The site on this Listeria Nudix hydrolase domain-containing protein poses a mixed chemical problem: nonpolar side chains on its strands lie beside charged loop and helix residues. An antibody must cover the former without burying the latter unpaired. All structures and binding effects here are computed, not measured.

Target: MYTYQDSLGNTVSISFDIQQEADDVLVIAQFHDAWLFTTHKSRGIEFPGGKGEPGETNAETARRETMEETGAKLDKLHVIAQYEVKTVERIFSKRVYLAKVASFVNQVDYMETLGPKLIAGDLAGIVQQESFSFFYAR

Starting Fv: VH: EVQLQESGPGLVKPSQSLSLTCTVTGYSIIGIDEWNWLRQLPGNKLEWMGYIILLGLKAYNPSLKRRISITRDTSKNQFFLQLNSVTTEDTATYYCAREDTFKYKDSGYWGQGTSVTVSS VL: DIQMTQTTSSLSASLGDRVTISCRASQDVDDIVNWYQQKPDGTVKLLIYYARRLHSGVPSRFSGSGSGTDYSLTISNLDQDDIATYFCQQSADGVETFGGGTKLEIK

Co-folded model of the target and the binder:
Amino acid sequence: MYTYQDSLGNTVSISFDIQQEADDVLVIAQFHDAWLFTTHKSRGIEFPGGKGEPGETNAETARRETMEETGAKLDKLHVIAQYEVKTVERIFSKRVYLAKVASFVNQVDYMETLGPKLIAGDLAGIVQQESFSFFYAR
Amino acid sequence: EVQLQESGPGLVKPSQSLSLTCTVTGYSIIGIDEWNWLRQLPGNKLEWMGYIILLGLKAYNPSLKRRISITRDTSKNQFFLQLNSVTTEDTATYYCAREDTFKYKDSGYWGQGTSVTVSS
Amino acid sequence: DIQMTQTTSSLSASLGDRVTISCRASQDVDDIVNWYQQKPDGTVKLLIYYARRLHSGVPSRFSGSGSGTDYSLTISNLDQDDIATYFCQQSADGVETFGGGTKLEIK
Repeated sequence: MYTYQDSLGNTVSISFDIQQEADDVLVIAQFHDAWLFTTHKSRGIEFPGGKGEPGETNAETARRETMEETGAKLDKLHVIAQYEVKTVERIFSKRVYLAKVASFVNQVDYMETLGPKLIAGDLAGIVQQESFSFFYAR
Repeated sequence: EVQLQESGPGLVKPSQSLSLTCTVTGYSIIGIDEWNWLRQLPGNKLEWMGYIILLGLKAYNPSLKRRISITRDTSKNQFFLQLNSVTTEDTATYYCAREDTFKYKDSGYWGQGTSVTVSS
Repeated sequence: DIQMTQTTSSLSASLGDRVTISCRASQDVDDIVNWYQQKPDGTVKLLIYYARRLHSGVPSRFSGSGSGTDYSLTISNLDQDDIATYFCQQSADGVETFGGGTKLEIK
């Protein structure tokens, strides 16, 4: 287990021995040489992901949220970490998947997002999210 | 060129532990790739056993979860399989394999396989 | 676990033939299917990924097709080098499972 504080002051604990489904998922995916993001209507550029629905596995949530937010179809999902976030209001867990983007389906509505955003380059230099930095700071 | 080579004892007694080494050359095991163990049981039955990835996260086939351990030594560029409490049903050819999480061309590399017999 | 079924365990064909090897998943695997070739010496190679995409260096006479629960590998213009056992594999749910294999022999 690895523990640190994110940029918002939340406590984050990372586990590398995953035993149970998480509340939410986060997907880090690549299409060719570009990283897959989505543009949330109020939060801006972020990785695809979101909260699981009743009866869903984390893999199902990852594929559904990525499709809804970006139109991307993912190949195999690779679990790389699960972390717990403690905020002042709640404690929740997130599972992090890596994936290849296989293809895109044009969507009529991207729900809470403006659709996919592909950004080439070094991932560490692109996004400054605390939860992501665990995997690339080393 | 990436190469994987399995090694270890070819004969293990029932109730003991099976231990195998995968030696990787031409590529560092530190990173984003999955480092897998698989086995082929009699009758061409291929079974994914588990992997180790990134900072040491492990994922195992639920059928083996109580008996399996996958570890690594990054200084030797090796990763390991331990299967506890073996029976004759664990007799198989064991493979190690690399799968790249982001690039297809860097996926699908398997070792040559090593035969392990479990018998008295 | 998602089960992968190859009902044909062995298949005989002649040089130059076209053969199709079938694989059925117990549930929709959304094209997250690979095909592997295992040569008689035990060497395993990835042929097809994501149901139909050719892996680097694989001859174009190999092709994949299908969707949902039903997938196929087609080998055209059979060559002596194609003597092998062919496995389908899914990785849609985080537990990889393989079909039982189809052994191809050349008459």

Numbering is sequential along each chain. Antibody residues carry HC (heavy chain) or LC (light chain); unlabelled residues are the target's. Each variant is built on the reference, the best design so far.

LC p.Ala92Val alters a CDR-L3 residue whose backbone hydrogen-bonds to Arg63, on a target helix. The edit leaves the predicted hold tighter and enters the reference. The same bond persists, so the contacts do not explain the gain.

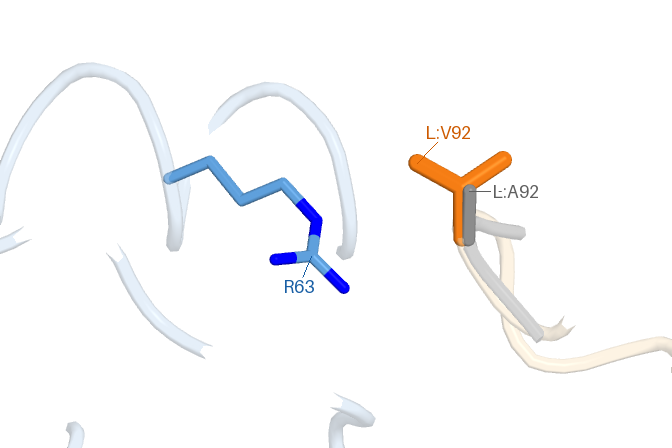
LC p.Ala92Val beside Arg63, with the old side chain gray, the new one orange and target residues blue. Each close-up shows one of several predicted models, with close polar atoms joined by dashes; the discussion ignores those that don't recur across predictions.

HC p.Tyr51Arg replaces a CDR-H2 tyrosine that hydrogen-bonds to the Val79 backbone. Following this edit, predicted binding is reduced. The arginine meets His78 but loses that bond and approaches Lys76, which likely repels it. Nonpolar contacts with Ile18, Ile80 and Leu98 also lapse.

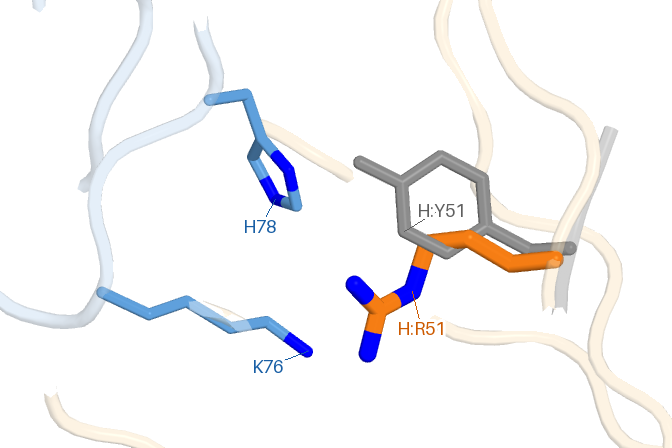
HC p.Tyr51Arg with Lys76 and His78, the old binder overlaid on the new pose.

LC p.Gly94Asp adds a side chain where CDR-L3 has no lasting contact. The variant is predicted to bind about equally well and is not retained. The aspartate pairs with Arg95 and hydrogen-bonds to Tyr97, while HC Leu55 leaves Phe16. That loss and the cost of desolvating a charge may cancel the gain.

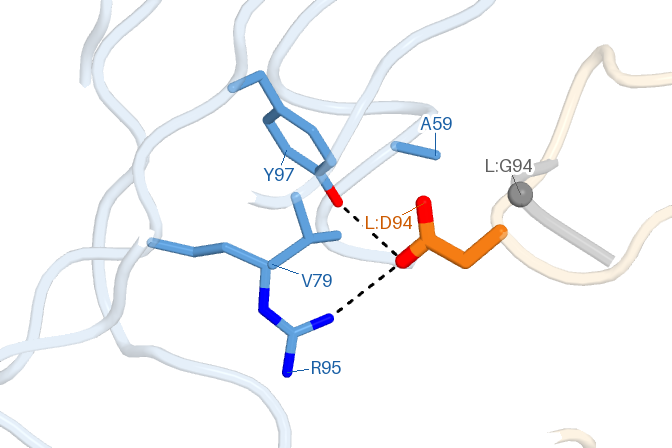
LC p.Gly94Asp with Ala59, Val79, Arg95 and Tyr97.

HC p.Tyr104His with LC p.Ile32Val/p.Tyr49Arg/p.Ser91Arg surrounds a charged target loop. HC Tyr104 hydrogen-bonds to Asp75 and lies against Lys100, LC Ile32 touches Asp75, framework LC Tyr49 grazes it, and LC Ser91 meets Lys76. These edits leave the modelled hold far looser. The histidine loses Asp75, and LC Arg91 sits against the like-charged Lys76; either could contribute.

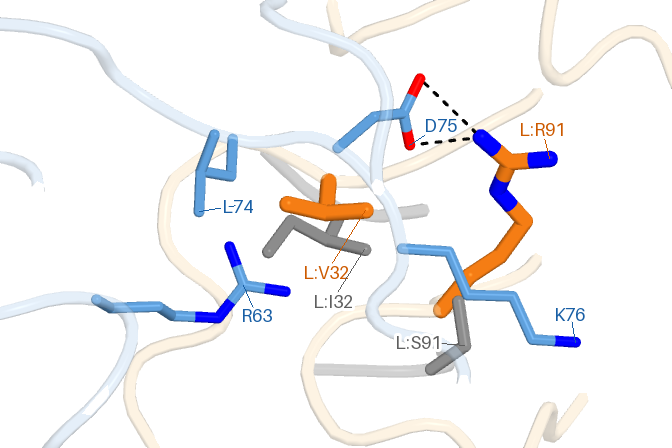
LC p.Ile32Val/p.Ser91Arg with Arg63, Leu74, Asp75 and Lys76.

HC p.Ile53Leu moves a branch point in a CDR-H2 side chain resting on Ile80. Following this edit, computed binding is greatly reduced. Leucine still reaches Ile80, and only the contact of HC Glu99 with His78 disappears. That hardly accounts for the drop, though it suggests that shape matters here beyond hydrophobicity.

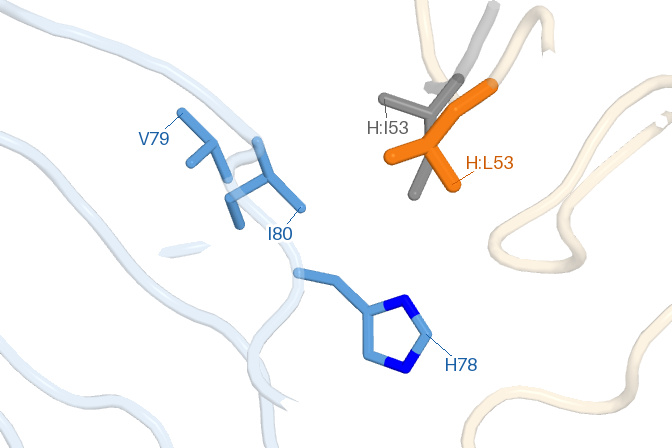
HC p.Ile53Leu with His78, Val79 and Ile80.

Next comes HC p.Glu34Val/p.Tyr51Phe/p.Gly56Arg with LC p.Ile32Pro. In CDR-H1, HC Glu34 pairs with Lys76 and hydrogen-bonds to His78; HC Tyr51 bonds to Val79, HC Gly56 skims Phe16, and LC Ile32 touches Asp75. The variant is expected to bind worse. The arginine bonds to Tyr2 and the proline keeps Asp75, but valine and phenylalanine merely lean on His78. Losing their predecessors' polar bonds plausibly outweighs the additions.

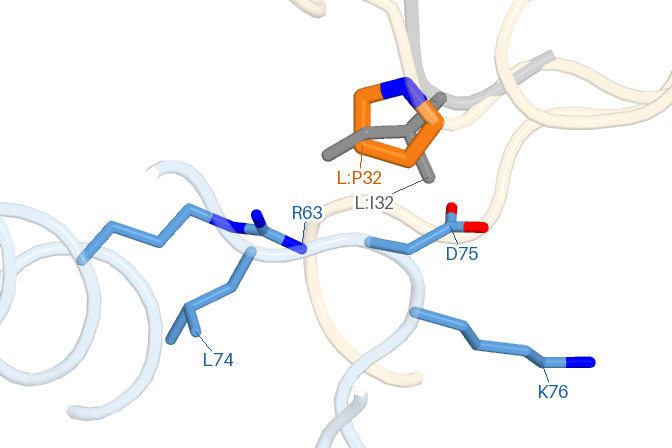
LC p.Ile32Pro with Arg63, Leu74, Asp75 and Lys76.

HC p.Ile53Val/p.Leu57Phe/p.Phe102Trp with LC p.Ile32Ser changes the residue on Ile80, the leucine spanning Phe16, Ile18 and Val79 to Ala81, the CDR-H3 ring against Gln30, Trp35, Leu98 and Ala99, and the contact with Asp75. The set leaves the predicted hold far looser. No reliable placement emerges, so crowding by the larger rings is only a guess.

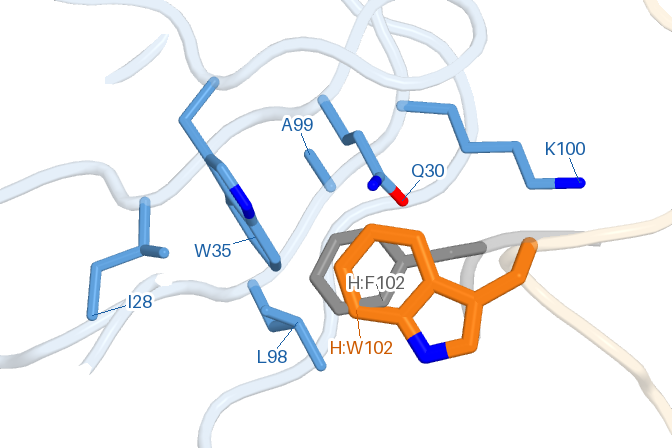
HC p.Phe102Trp with target residues including Gln30, Trp35 and Leu98.

In HC p.Ile32Val/p.Phe102His/p.Lys103Met with LC p.Ser91Asn, the outgoing residues respectively touch Leu98, cover the Trp35 patch, brush Lys100 and meet Lys76. Following these edits, modelled binding falls sharply. Valine and asparagine keep their partners, and methionine reaches Phe31 and Lys100. Histidine makes a backbone bond to Lys100 but abandons the patch, perhaps being too polar for it.

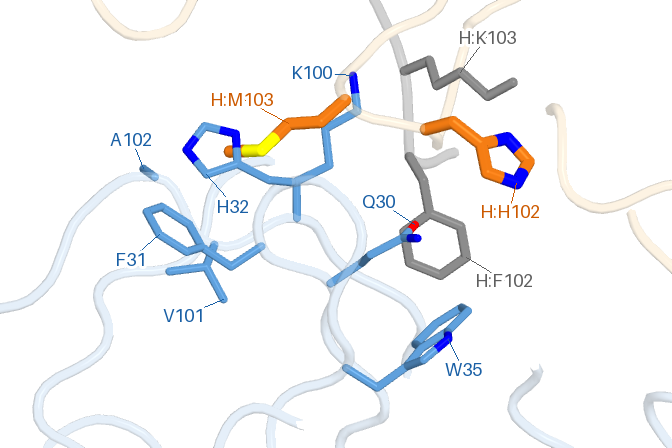
HC p.Phe102His/p.Lys103Met with target residues including Phe31, Trp35 and Lys100.

HC p.Phe102Met/p.Tyr104Phe with LC p.Tyr49Leu/p.Tyr50Asn edits the ring on Trp35 and the tyrosines around Asp75, of which LC Tyr50, in CDR-L2, also covers Ala102. The variant is predicted to bind far worse. Its position on the target is unresolved; removing so much aromatic surface may be responsible.

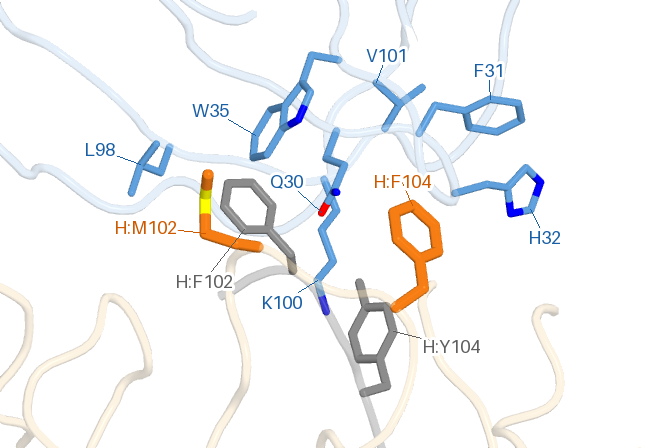
HC p.Phe102Met/p.Tyr104Phe with target residues including Trp35, Leu98 and Lys100.

HC p.Leu57Arg/p.Lys58Ile/p.Phe102Tyr with LC p.Val92Leu alters the leucine spanning Phe16 to Ala81, its neighbour bonded backbone to backbone with Phe16, the ring on Trp35, and the Arg63 partner. These edits leave the computed hold looser. The Arg63 bond survives, but arginine keeps only Val79, isoleucine disengages, and tyrosine keeps only Gln30. A charge probably suits the nonpolar surface around Ile80 poorly.

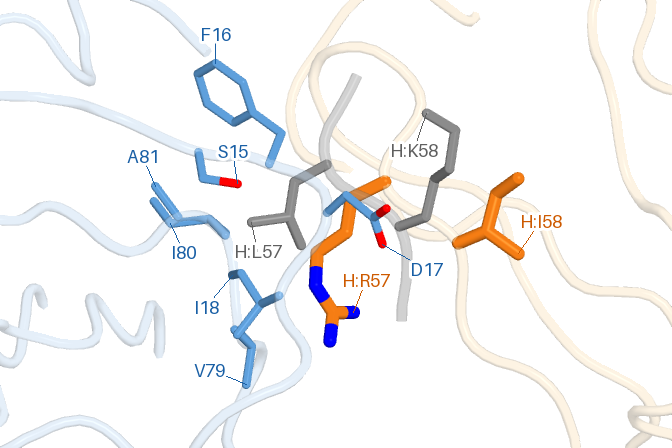
HC p.Leu57Arg/p.Lys58Ile with target residues including Phe16, Ile18, Val79 and Ile80.

HC p.Thr101Ile/p.Phe102Tyr comes with LC p.Ile32Val/p.Gly94Asp. In CDR-H3, HC Thr101 touches His78 and Leu98 and makes a backbone bond to Lys100, while HC Phe102 covers the Trp35 patch. LC Ile32 meets Asp75, and LC Gly94 lacks a partner. Following these edits, predicted binding is enhanced, and all four enter the reference.

Isoleucine keeps His78 and Leu98 without the backbone bond, tyrosine keeps Gln30 and Trp35, and valine keeps Asp75. The aspartate engages Arg95 and Tyr97 despite nearby Glu21, and HC Lys58 gains a backbone bond to Ile18. Extra nonpolar surface against Leu98 may help, but no edit can claim the credit: the aspartate alone is neutral, and the tyrosine and valine also occur in weaker-ranked variants.

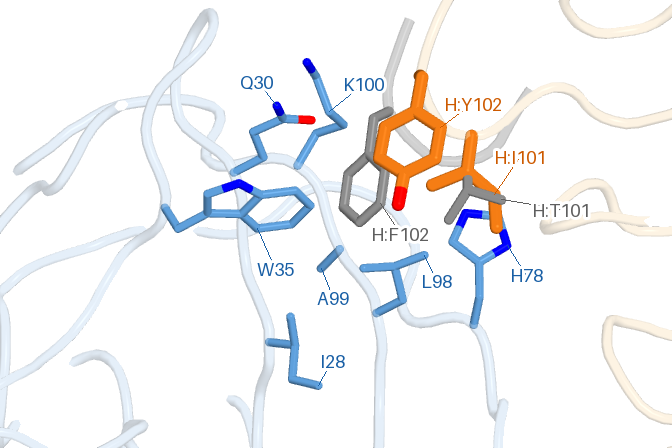
HC p.Thr101Ile/p.Phe102Tyr with target residues including Gln30, Trp35, His78 and Leu98.

HC p.Glu99Gln/p.Ile101Ser/p.Tyr102Trp with LC p.Asp94Lys replaces acids paired with Lys76 and Arg95, the isoleucine on His78 and Leu98, and the ring on Trp35. The variant is expected to bind much worse. Tryptophan spreads further, and HC Asp100 picks up Lys76, but glutamine and serine lose contact and lysine only grazes Ile18. Broader aromatic coverage apparently cannot offset these losses.

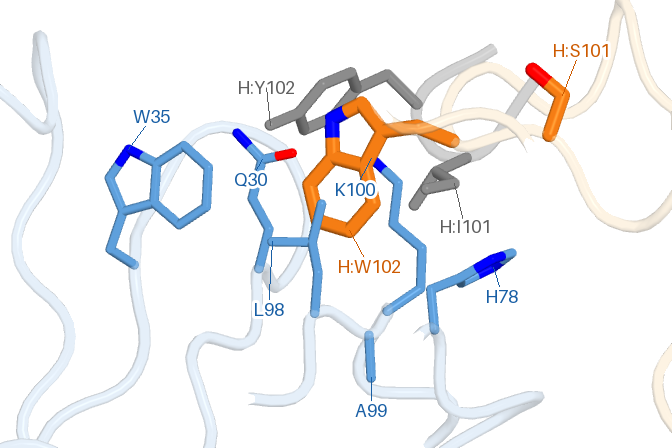
HC p.Ile101Ser/p.Tyr102Trp with target residues including Trp35, His78 and Leu98.

HC p.Tyr60Arg/p.Glu99Met with LC p.Asp30Tyr/p.Asp94Val changes a tyrosine skimming Asp17 and the acids paired with Lys76, Lys73 and Arg95. The set leaves the predicted hold far looser. Arginine pairs with Asp17 and the new tyrosine meets Arg63, but the original salt bridges vanish, likely costing more than is gained.

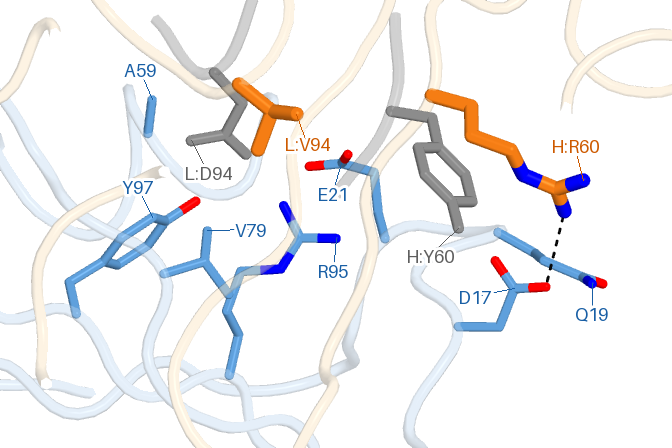
HC p.Tyr60Arg and LC p.Asp94Val with target residues including Asp17, Arg95 and Tyr97.

HC p.Gly56Arg changes only the CDR-H2 glycine that skims Phe16. Following this edit, computed binding is essentially unaltered, and the reference stands. Arginine lies against Phe16, perhaps too exposed to add much.

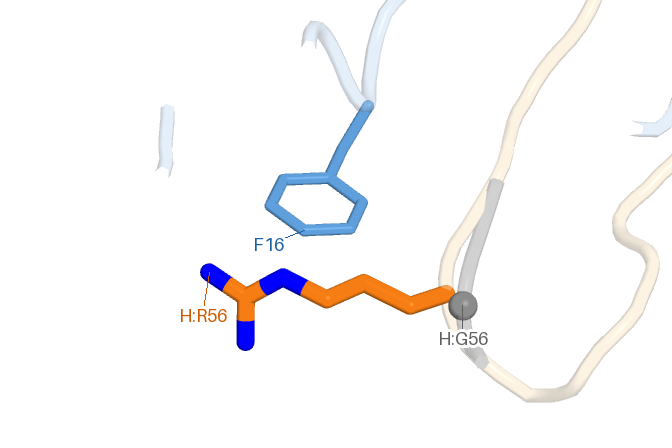
HC p.Gly56Arg beside Phe16.

The best design overall combines HC p.Thr101Ile/p.Phe102Tyr with LC p.Ile32Val/p.Ala92Val/p.Gly94Asp. It is predicted to bind better than the start, through a confidently modelled interface.

Final Fv: VH: EVQLQESGPGLVKPSQSLSLTCTVTGYSIIGIDEWNWLRQLPGNKLEWMGYIILLGLKAYNPSLKRRISITRDTSKNQFFLQLNSVTTEDTATYYCAREDIYKYKDSGYWGQGTSVTVSS VL: DIQMTQTTSSLSASLGDRVTISCRASQDVDDVVNWYQQKPDGTVKLLIYYARRLHSGVPSRFSGSGSGTDYSLTISNLDQDDIATYFCQQSVDDVETFGGGTKLEIK

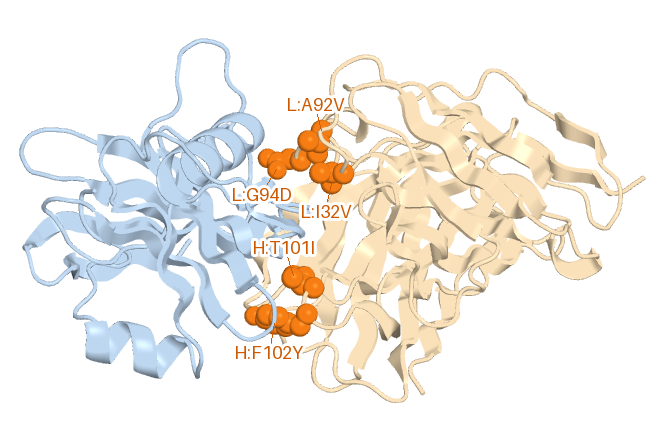
The final complex, with the target pale blue, the binder pale orange and changed side chains as orange spheres.

For this target, the predictions favor aliphatic side chains over the strands: isoleucine at HC 53 and leucine at HC 57 around Ile80, and isoleucine at HC 101 against His78 and Leu98. They favor phenylalanine or tyrosine at HC 102 by Trp35, tyrosine at HC 51 for the Val79 backbone, tyrosines at HC 104 and LC 50 near Lys100 and Asp75, and valine at LC 92 by Arg63. Acids should face the bases: HC Glu34, HC Glu99 and LC Glu96 at Lys76, LC Asp30 at Lys73 and, less certainly, LC Asp94 at Arg95. Much of this rests on combined edits or unedited contacts. The predictions disfavor positive charge near Lys76, removing those acids, leucine at HC 53, and assuming that an added contact means tighter binding.